# Nanobody designs against bacterial thioredoxin

Target, bacterial thioredoxin: MADKLTHLTDDNFEQTISQGVTLVDFYATWCGPCRMIAPIVEQLATMVQGKARVAKLDIDQAQQTTASLQITSVPTLIVFKDGKEVKRVVGVKDLDYLLNLVQSFG

Starting nanobody (both chains numbered sequentially): QVQLVESGGGVVQPGRSLRLSCAASGSGFSIIEMGWYRQAPGKQRELVASIASRTGRTNYADSVKGRFTISRDNSKNTMYLQMNSLKPEDTAVYYCYAAVRLLDDDNPYGYASYWGQGTQVTVSS

Predicted complex (target, then binder):
């Protein structure tokens, strides 16, 4: 499958969020709700292409980043603007919600 | 907020038993599923057992079937993992998790999973 989403790790996280608007989907493979939002996040990525970046991060694989951001639930969605966290929401959200969220910072 | 507190970990000899407990507390949610995962040093996290809130349906990892039993006390919002015939390979930090529906009128799909801080189980001869 062509990968429209950037996969973030501890190594590429800071560089990826450093410029522009980036929404990051923090997830875990054992998380049922995370599977529910995954197709919505992929749809969002397509709709905002060229204006914002949409990425995902497996909290079990990127443990340093997860700890530094104090992630305690999944899915957690964080919007970064120019390297700074500007909004954090917890739980499954529909596409309209996420689109409005990203556009409010773009 | 959802808070999960694990207890019951410890150091035991092979062949012995332990019982883990997980108490869920807080407000603004309803529990859909509870369960346990574990992580040993240098290993990936492994789902151990789960139990559905509504139906009571259970799932187990192949590595623990026949030895571990997950159960829930409906009156106390507490989940248990009975671990019998423990092996050195069961040594890990055990984490309770809960999949919940967040009671938020703004979004009908407010589902999330939470986890506790973990309890160490060590099986050594």
């Amino acid at each position: 499958m062509a990968d429209k989403l950037t996969h973030l790790t501890d190594d590429n996280f800071e560089q990826t969020i450093s410029q522009g608007v980036t929404l990051v989907d923090f997830y875990a493979t054992w998380c049922g709700p995370c599977r529910m939002i995954a197709p919505i996040v992929e749809q969002l990525a397509t709709m905002v292409q060229g204006k914002a970046r949409v990425a995902k991060l497996d909290i079990d694989q990127a443990q340093q980043t997860t700890a530094s951001l104090q992630i305690t639930s999944v899915p957690t969605l964080i919007v970064f603007k120019d390297g700074k966290e500007v909004k954090r929401v917890v739980g499954v959200k529909d596409l309209d919600y996420l689109l409005n969220l990203v556009q409010s910072f773009g | 907020q959802v808070q999960l507190v694990e207890s019951g970990g410890g150091v035991v000899q092979p062949g012995r038993s332990l019982r883990l407990s997980c108490a869920a507390s807080g407000s603004g949610f309803s529990i859909i599923e509870m369960g346990w995962y574990r992580q040993a040093p240098g290993k990936q996290r492994e789902l151990v057992a789960s139990i559905a809130s509504r139906t009571g349906r259970t799932n187990y990892a192949d590595s623990v079937k026949g030895r571990f039993t997950i159960s829930r006390d409906n009156s106390k919002n507490t989940m248990y993992l009975q671990m019998n015939s423990l092996k050195p390979e069961d040594t890990a930090v055990y984490y309770c998790y809960a999949a919940v529906r967040l009671l938020d009128d703004d979004n009908p799909y407010g589902y999330a999973s939470y986890w506790g801080q973990g309890t160490q189980v060590t099986v050594s001869s």

All structures and binding outcomes here were predicted in silico, and none was measured.

Design 1. The binder replacements Asp104Ala, Asn107Gly and Tyr114Arg made predicted affinity fall sharply from the starting design. Asn107 had rested against target Lys93 and Tyr114 against target Ser73, while Asp104 had no stable contact. The variant could not be placed reliably, leaving the cause unclear.

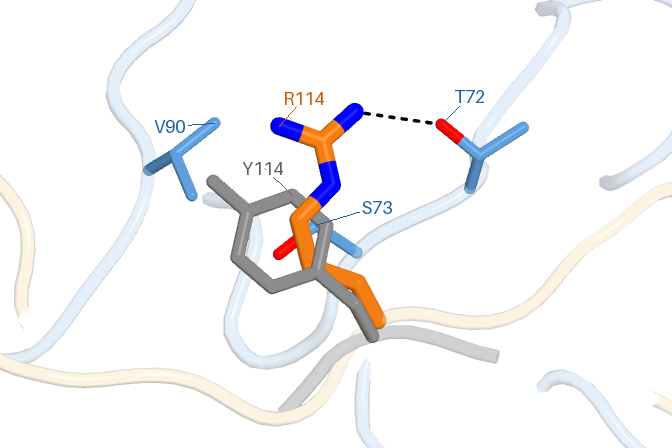
Tyr114Arg near target Thr72, Ser73 and Val90, with the old side chain gray, the new one orange and target residues blue. Only one of the repeated predictions is pictured each time, with dashes for its possible hydrogen bonds; only those that persist from model to model count as bonds in the text.

Design 2. With Asn107Ser, Ala112Leu and Ser113Val, the nanobody ranked lower than the starting design. Ser113 had formed a backbone-to-backbone hydrogen bond with target Val74, and Ala112 had grazed target Pro33, Val74, Pro75, Val90 and Gly91. Larger side chains may crowd this spot, though the variant's position was uncertain.

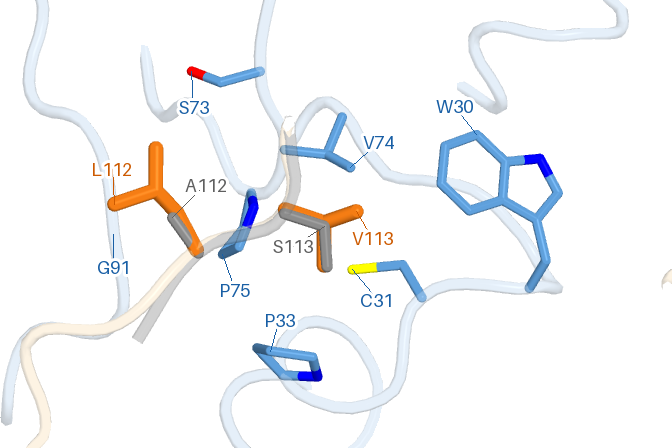
Ser113Val and Ala112Leu near target Cys31, Pro33, Val74 and Pro75.

Design 3. Tyr111Leu and Ser113Pro were predicted to weaken binding greatly. Tyr111 had lain against target Pro33 and Met36, its backbone bonded to target Val92. No dependable complex emerged, but proline lacks a backbone NH and may have disrupted the pairing with target Val74.

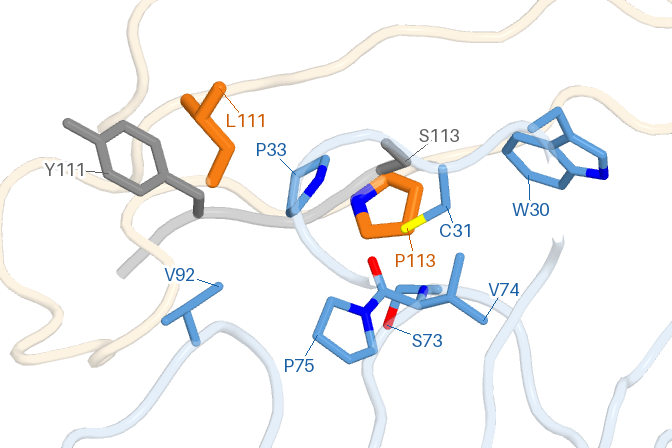
Tyr111Leu and Ser113Pro, overlaid on the earlier pose, near target Pro33, Val74 and Val92.

Design 4. Predicted affinity rose with Asn107Asp and Ser113Ala, and this became the running best. Asp107 turned a simple contact with target Lys93 into a salt bridge. Ala113 kept the backbone bond to target Val74 and added contact with target Cys31. Charge pairing, a small nonpolar side chain, or both could have helped.

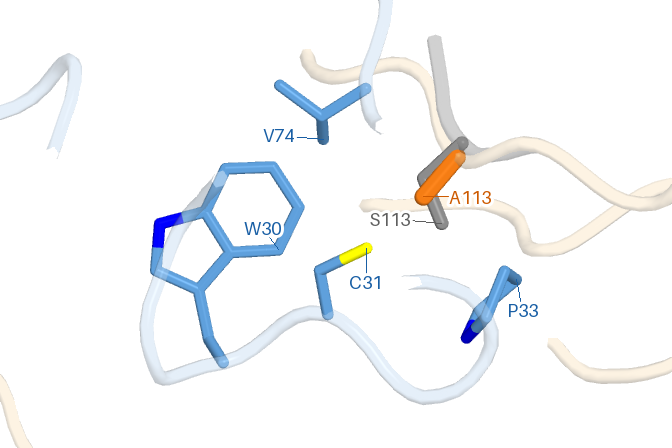
Ser113Ala beside target Trp30, Cys31, Pro33 and Val74.

Design 5. Leu102Phe, Gly110Leu and Ala112Gly together ranked far lower than the running best. The original residues had only brushed the target: Leu102 at Val90, Gly110 at Val92, and Ala112 around Pro75. Without a trustworthy model of the complex, the contacts could not explain the drop.

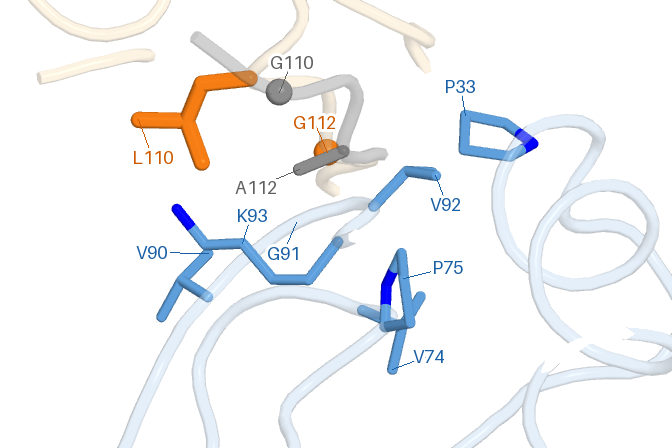
Ala112Gly and Gly110Leu near target Pro75, Val90, Gly91 and Val92.

Design 6. Gly110Ser and Tyr111Leu were predicted to strengthen binding, and both were carried forward. Where glycine had made only slight contact, Ser110 hydrogen-bonded to the backbone of target Val90 and Val92. Leu111 preserved the tyrosine's contacts with target Pro33, Met36 and Val92, suggesting that this nonpolar patch needs no ring. Its presence here also pointed to proline as the problem in design 3.

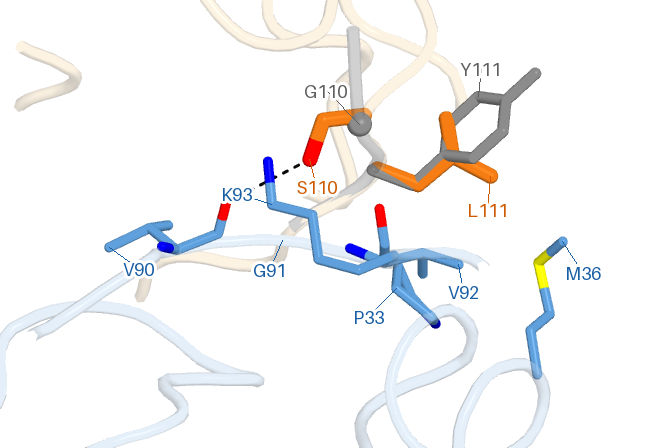
Tyr111Leu and Gly110Ser beside target Pro33, Met36, Val90 and Val92.

Design 7. After Leu111Ile and Tyr114Lys, predicted affinity fell. Ile111 still met target Pro33 but lost Met36, perhaps because isoleucine branches closer to the backbone. Lys114 retained the contact with target Ser73. Binder Leu102 settled against target Val90, while Ser110 lost its bond to target Val92.

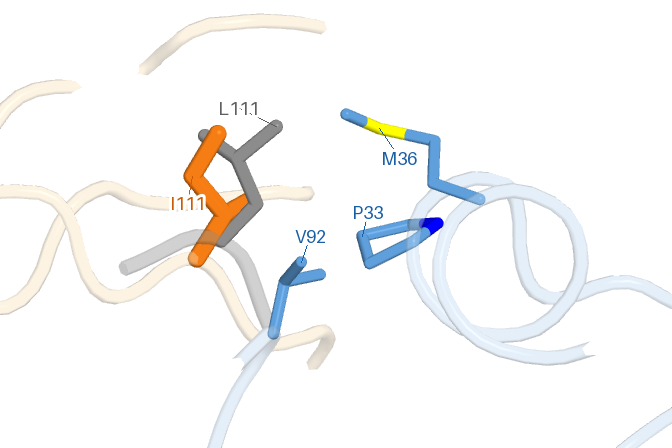
Leu111Ile beside target Pro33, Met36 and Val92.

Design 8. The pair Asp107Gly and Leu111Arg ranked lower than the running best. Gly107 gave up the salt bridge to target Lys93. Arg111 kept the leucine's contacts but brought a charge to nonpolar target Pro33 and Met36. Either change could have been costly, and binder Ala99 and Ala113 also lost contact with target Pro33 and Cys31, respectively.

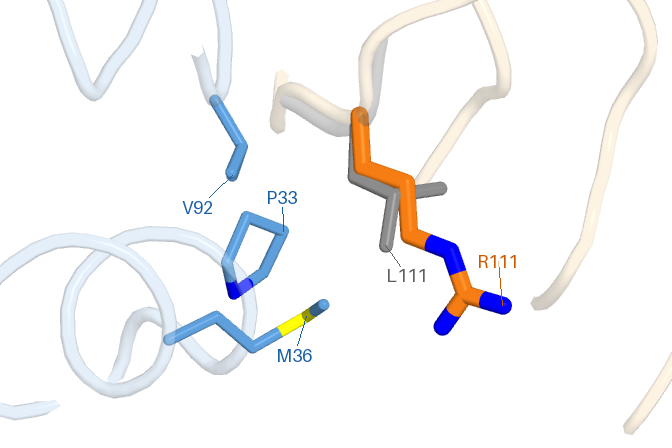
Leu111Arg beside target Pro33, Met36 and Val92.

Design 9. Binding was predicted to weaken with Leu102Tyr and Ala113Thr. Tyr102 lost the leucine's light contact with target Val90. Thr113 held the backbone bond to target Val74 but touched target Trp30 instead of Cys31, so its branched side chain may have fitted less well.

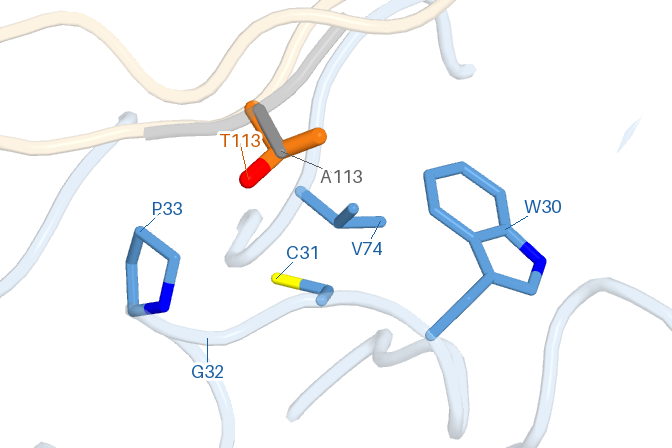
Ala113Thr near target Trp30, Cys31 and Val74.

Design 10. Leu102Asp and Ala112Thr brought a steep fall in predicted affinity. Thr112 gained a hydrogen bond to the backbone of target Val74 and firmer contact with Val90. However, Asp102 made no lasting contact, and binder Ala113 left target Cys31. The larger residue at 112 may have displaced its neighbors.

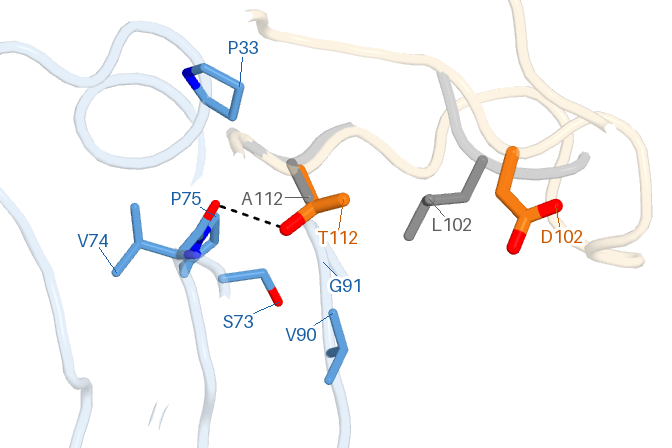
Ala112Thr and Leu102Asp near target Val74, Pro75 and Val90.

Design 11. A variant with Asp104Gly and Ala113Ser ranked far lower. Ser113 kept the alanine's contacts with target Cys31 and Val74, and position 104 had no stable contact before or after. Binder Ser110 lost its bond to target Val92, but milder setbacks had shared that loss, so the contacts did not explain the size of this one.

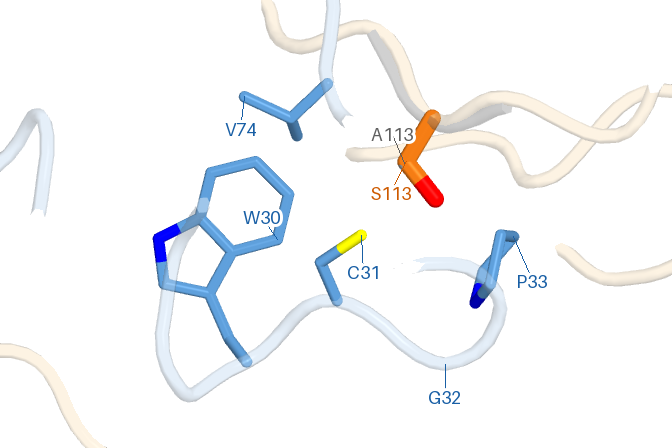
Ala113Ser beside target Trp30, Cys31 and Val74.

Design 12. Asp107Glu and Tyr114Phe left predicted affinity about unchanged, and neither was kept. The longer Glu107 traded the salt bridge with target Lys93 for contact with target Tyr97, approaching the like charge of target Asp94. Phe114 still lay against target Ser73, suggesting that this contact did not need the hydroxyl. Binder Ser110 again lost its bond to target Val92.

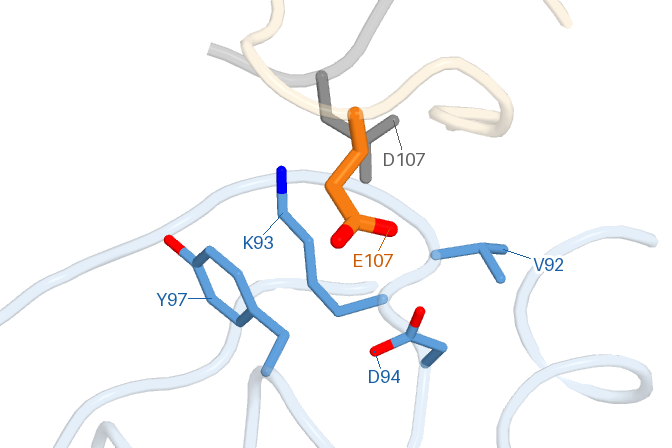
Asp107Glu near target Lys93, Asp94 and Tyr97.

Design 13. Leu111Tyr, Ala113Trp and Tyr114His were predicted to weaken binding substantially. His114 gained hydrogen bonds to target Thr72 and Ser73, but Tyr111 missed target Pro33 and Met36, and binder Tyr37 and Tyr97 came away from target Trp30. The bulky Trp113, touching target Pro33 instead of Cys31, may have pushed these surfaces apart.

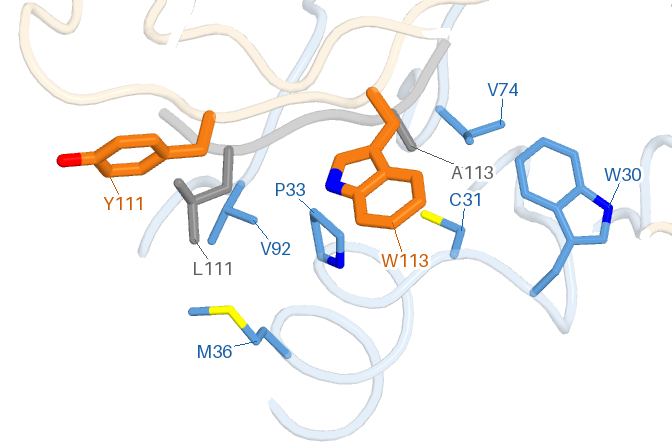
Leu111Tyr and Ala113Trp near target Trp30, Cys31, Pro33 and Met36.

Design 14. Predicted affinity fell heavily with Ala112Leu and Tyr114His. Leu112 pressed against target Val90 and Gly91, while His114 moved from target Ser73 to Thr72, bonding to its backbone. Binder Ala99 lost target Pro33. As in design 10, firmer contact at 112 may have come at the expense of the surrounding fit.

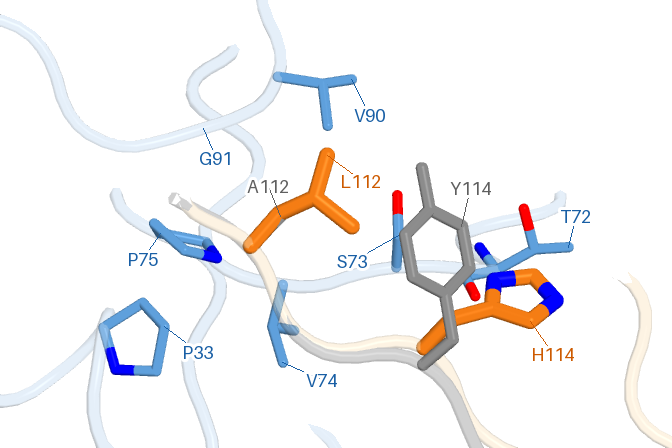
Ala112Leu and Tyr114His near target Thr72, Ser73, Val90 and Gly91.

Design 15. The binder replacements Tyr97Leu, Leu111Phe and Ala112Met ranked far below the running best. They removed a ring that had contacted target Trp30 and enlarged both residues near target Pro33. Crowding was plausible, but the modelled complex was too uncertain to confirm it.

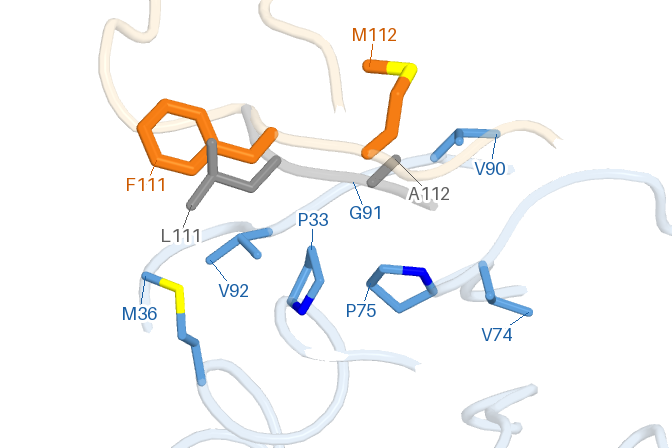
Leu111Phe and Ala112Met near target Pro33, Met36, Pro75 and Val90.

Design 16. With Ala99Thr, Asp105Ser and Tyr109Gly, predicted affinity rose sharply, giving a new running best. Thr99 kept the contact with target Pro33, and positions 105 and 109 had no stable contact before or after. Elsewhere, binder Asp106 gained a hydrogen bond to target Tyr97, Asp107 lay closer against target Lys93, and Ser110 met target Gly91. The CDR3 loop may have settled differently, though no single replacement could be credited. The Ser110 bond to target Val92 and the Ala113 contact with target Cys31 both disappeared, so neither seemed essential.

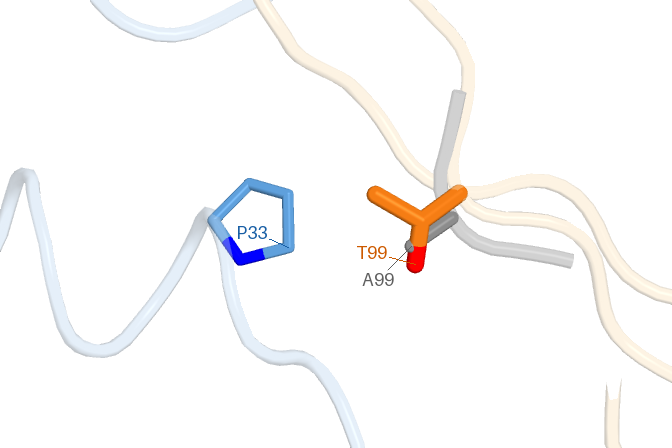
Ala99Thr beside target Pro33.

Design 17. Binder Tyr97Leu and Tyr114Phe were predicted to weaken binding relative to design 16. Leu97 still touched target Trp30, and Phe114 added target Val90 to its Ser73 contact. However, binder Leu47 lost target Trp30, and Arg45 loosened against target Asp60. Since Phe114 had appeared in the neutral design 12, losing the ring at 97 was the likelier cause.

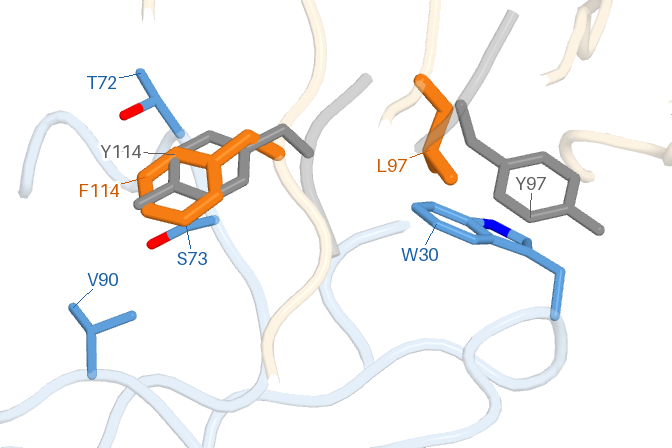
Tyr114Phe and Tyr97Leu near target Trp30, Ser73 and Val90.

Design 18. Restoring two starting residues through Leu111Tyr and Ala113Ser made the nanobody rank lower. Tyr111 touched target Pro33 but missed Met36, and binder Asp106 lost its bond to target Tyr97. Ser113 contacted target Cys31 and binder Ser110 regained its bond to target Val92, but these gains apparently did not compensate.

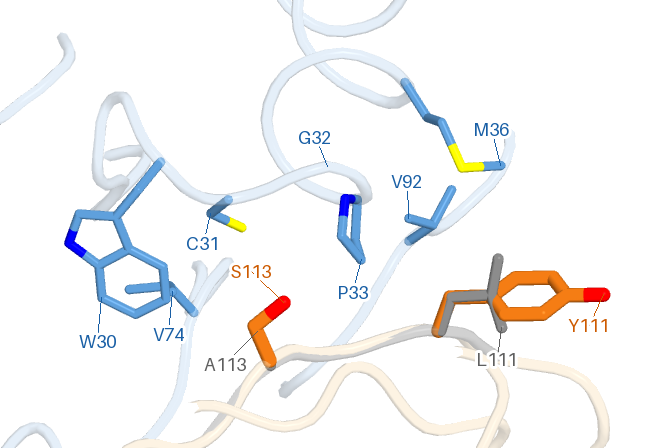
Leu111Tyr and Ala113Ser near target Cys31, Pro33, Met36 and Val74.

Design 16 was the best overall, ranking far higher than the start, with a confidently predicted interface. It carried Ala99Thr, Asp105Ser, Asn107Asp, Tyr109Gly, Gly110Ser, Tyr111Leu and Ser113Ala.

Final nanobody: QVQLVESGGGVVQPGRSLRLSCAASGSGFSIIEMGWYRQAPGKQRELVASIASRTGRTNYADSVKGRFTISRDNSKNTMYLQMNSLKPEDTAVYYCYATVRLLDSDDPGSLAAYWGQGTQVTVSS

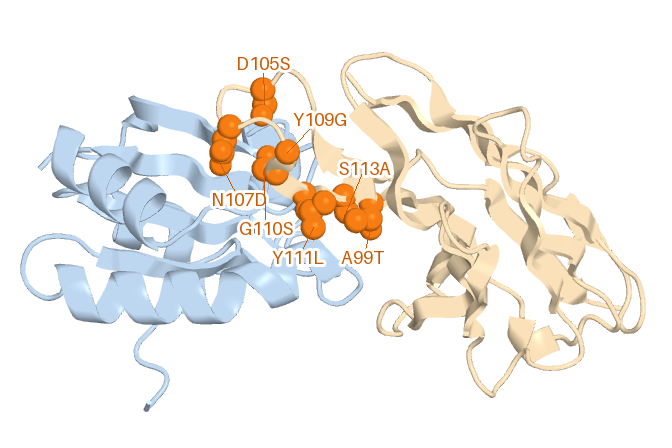
The final complex, with the target pale blue, the binder pale orange and side chains that differ from the start as orange spheres.

The predictions favored a binder that surrounds target Trp30 with aromatic and nonpolar side chains: Tyr37, Leu47, Tyr97 and Trp115, the last also covering target Ile59 and Ile71 through Val74. Backbone hydrogen bonds from binder 111 and 113 to target Val92 and Val74 anchored CDR3. The preferred side chains were leucine at 111 against target Pro33 and Met36, small residues at 110, alanine at 112 and 113, leucine at 102 by target Val90, and tyrosine or perhaps phenylalanine at 114 over target Ser73. Opposite charges paired binder Asp106 and Asp107 with target Lys93, and binder Arg45 with target Asp60.

Because the replacements came in groups, individual preferences remained inferences. The predictions argued against bulk at 112 or 113, proline at 113, a charge at 111, loss of the ring at 97, and new hydrogen bonds gained at the cost of the surrounding nonpolar fit.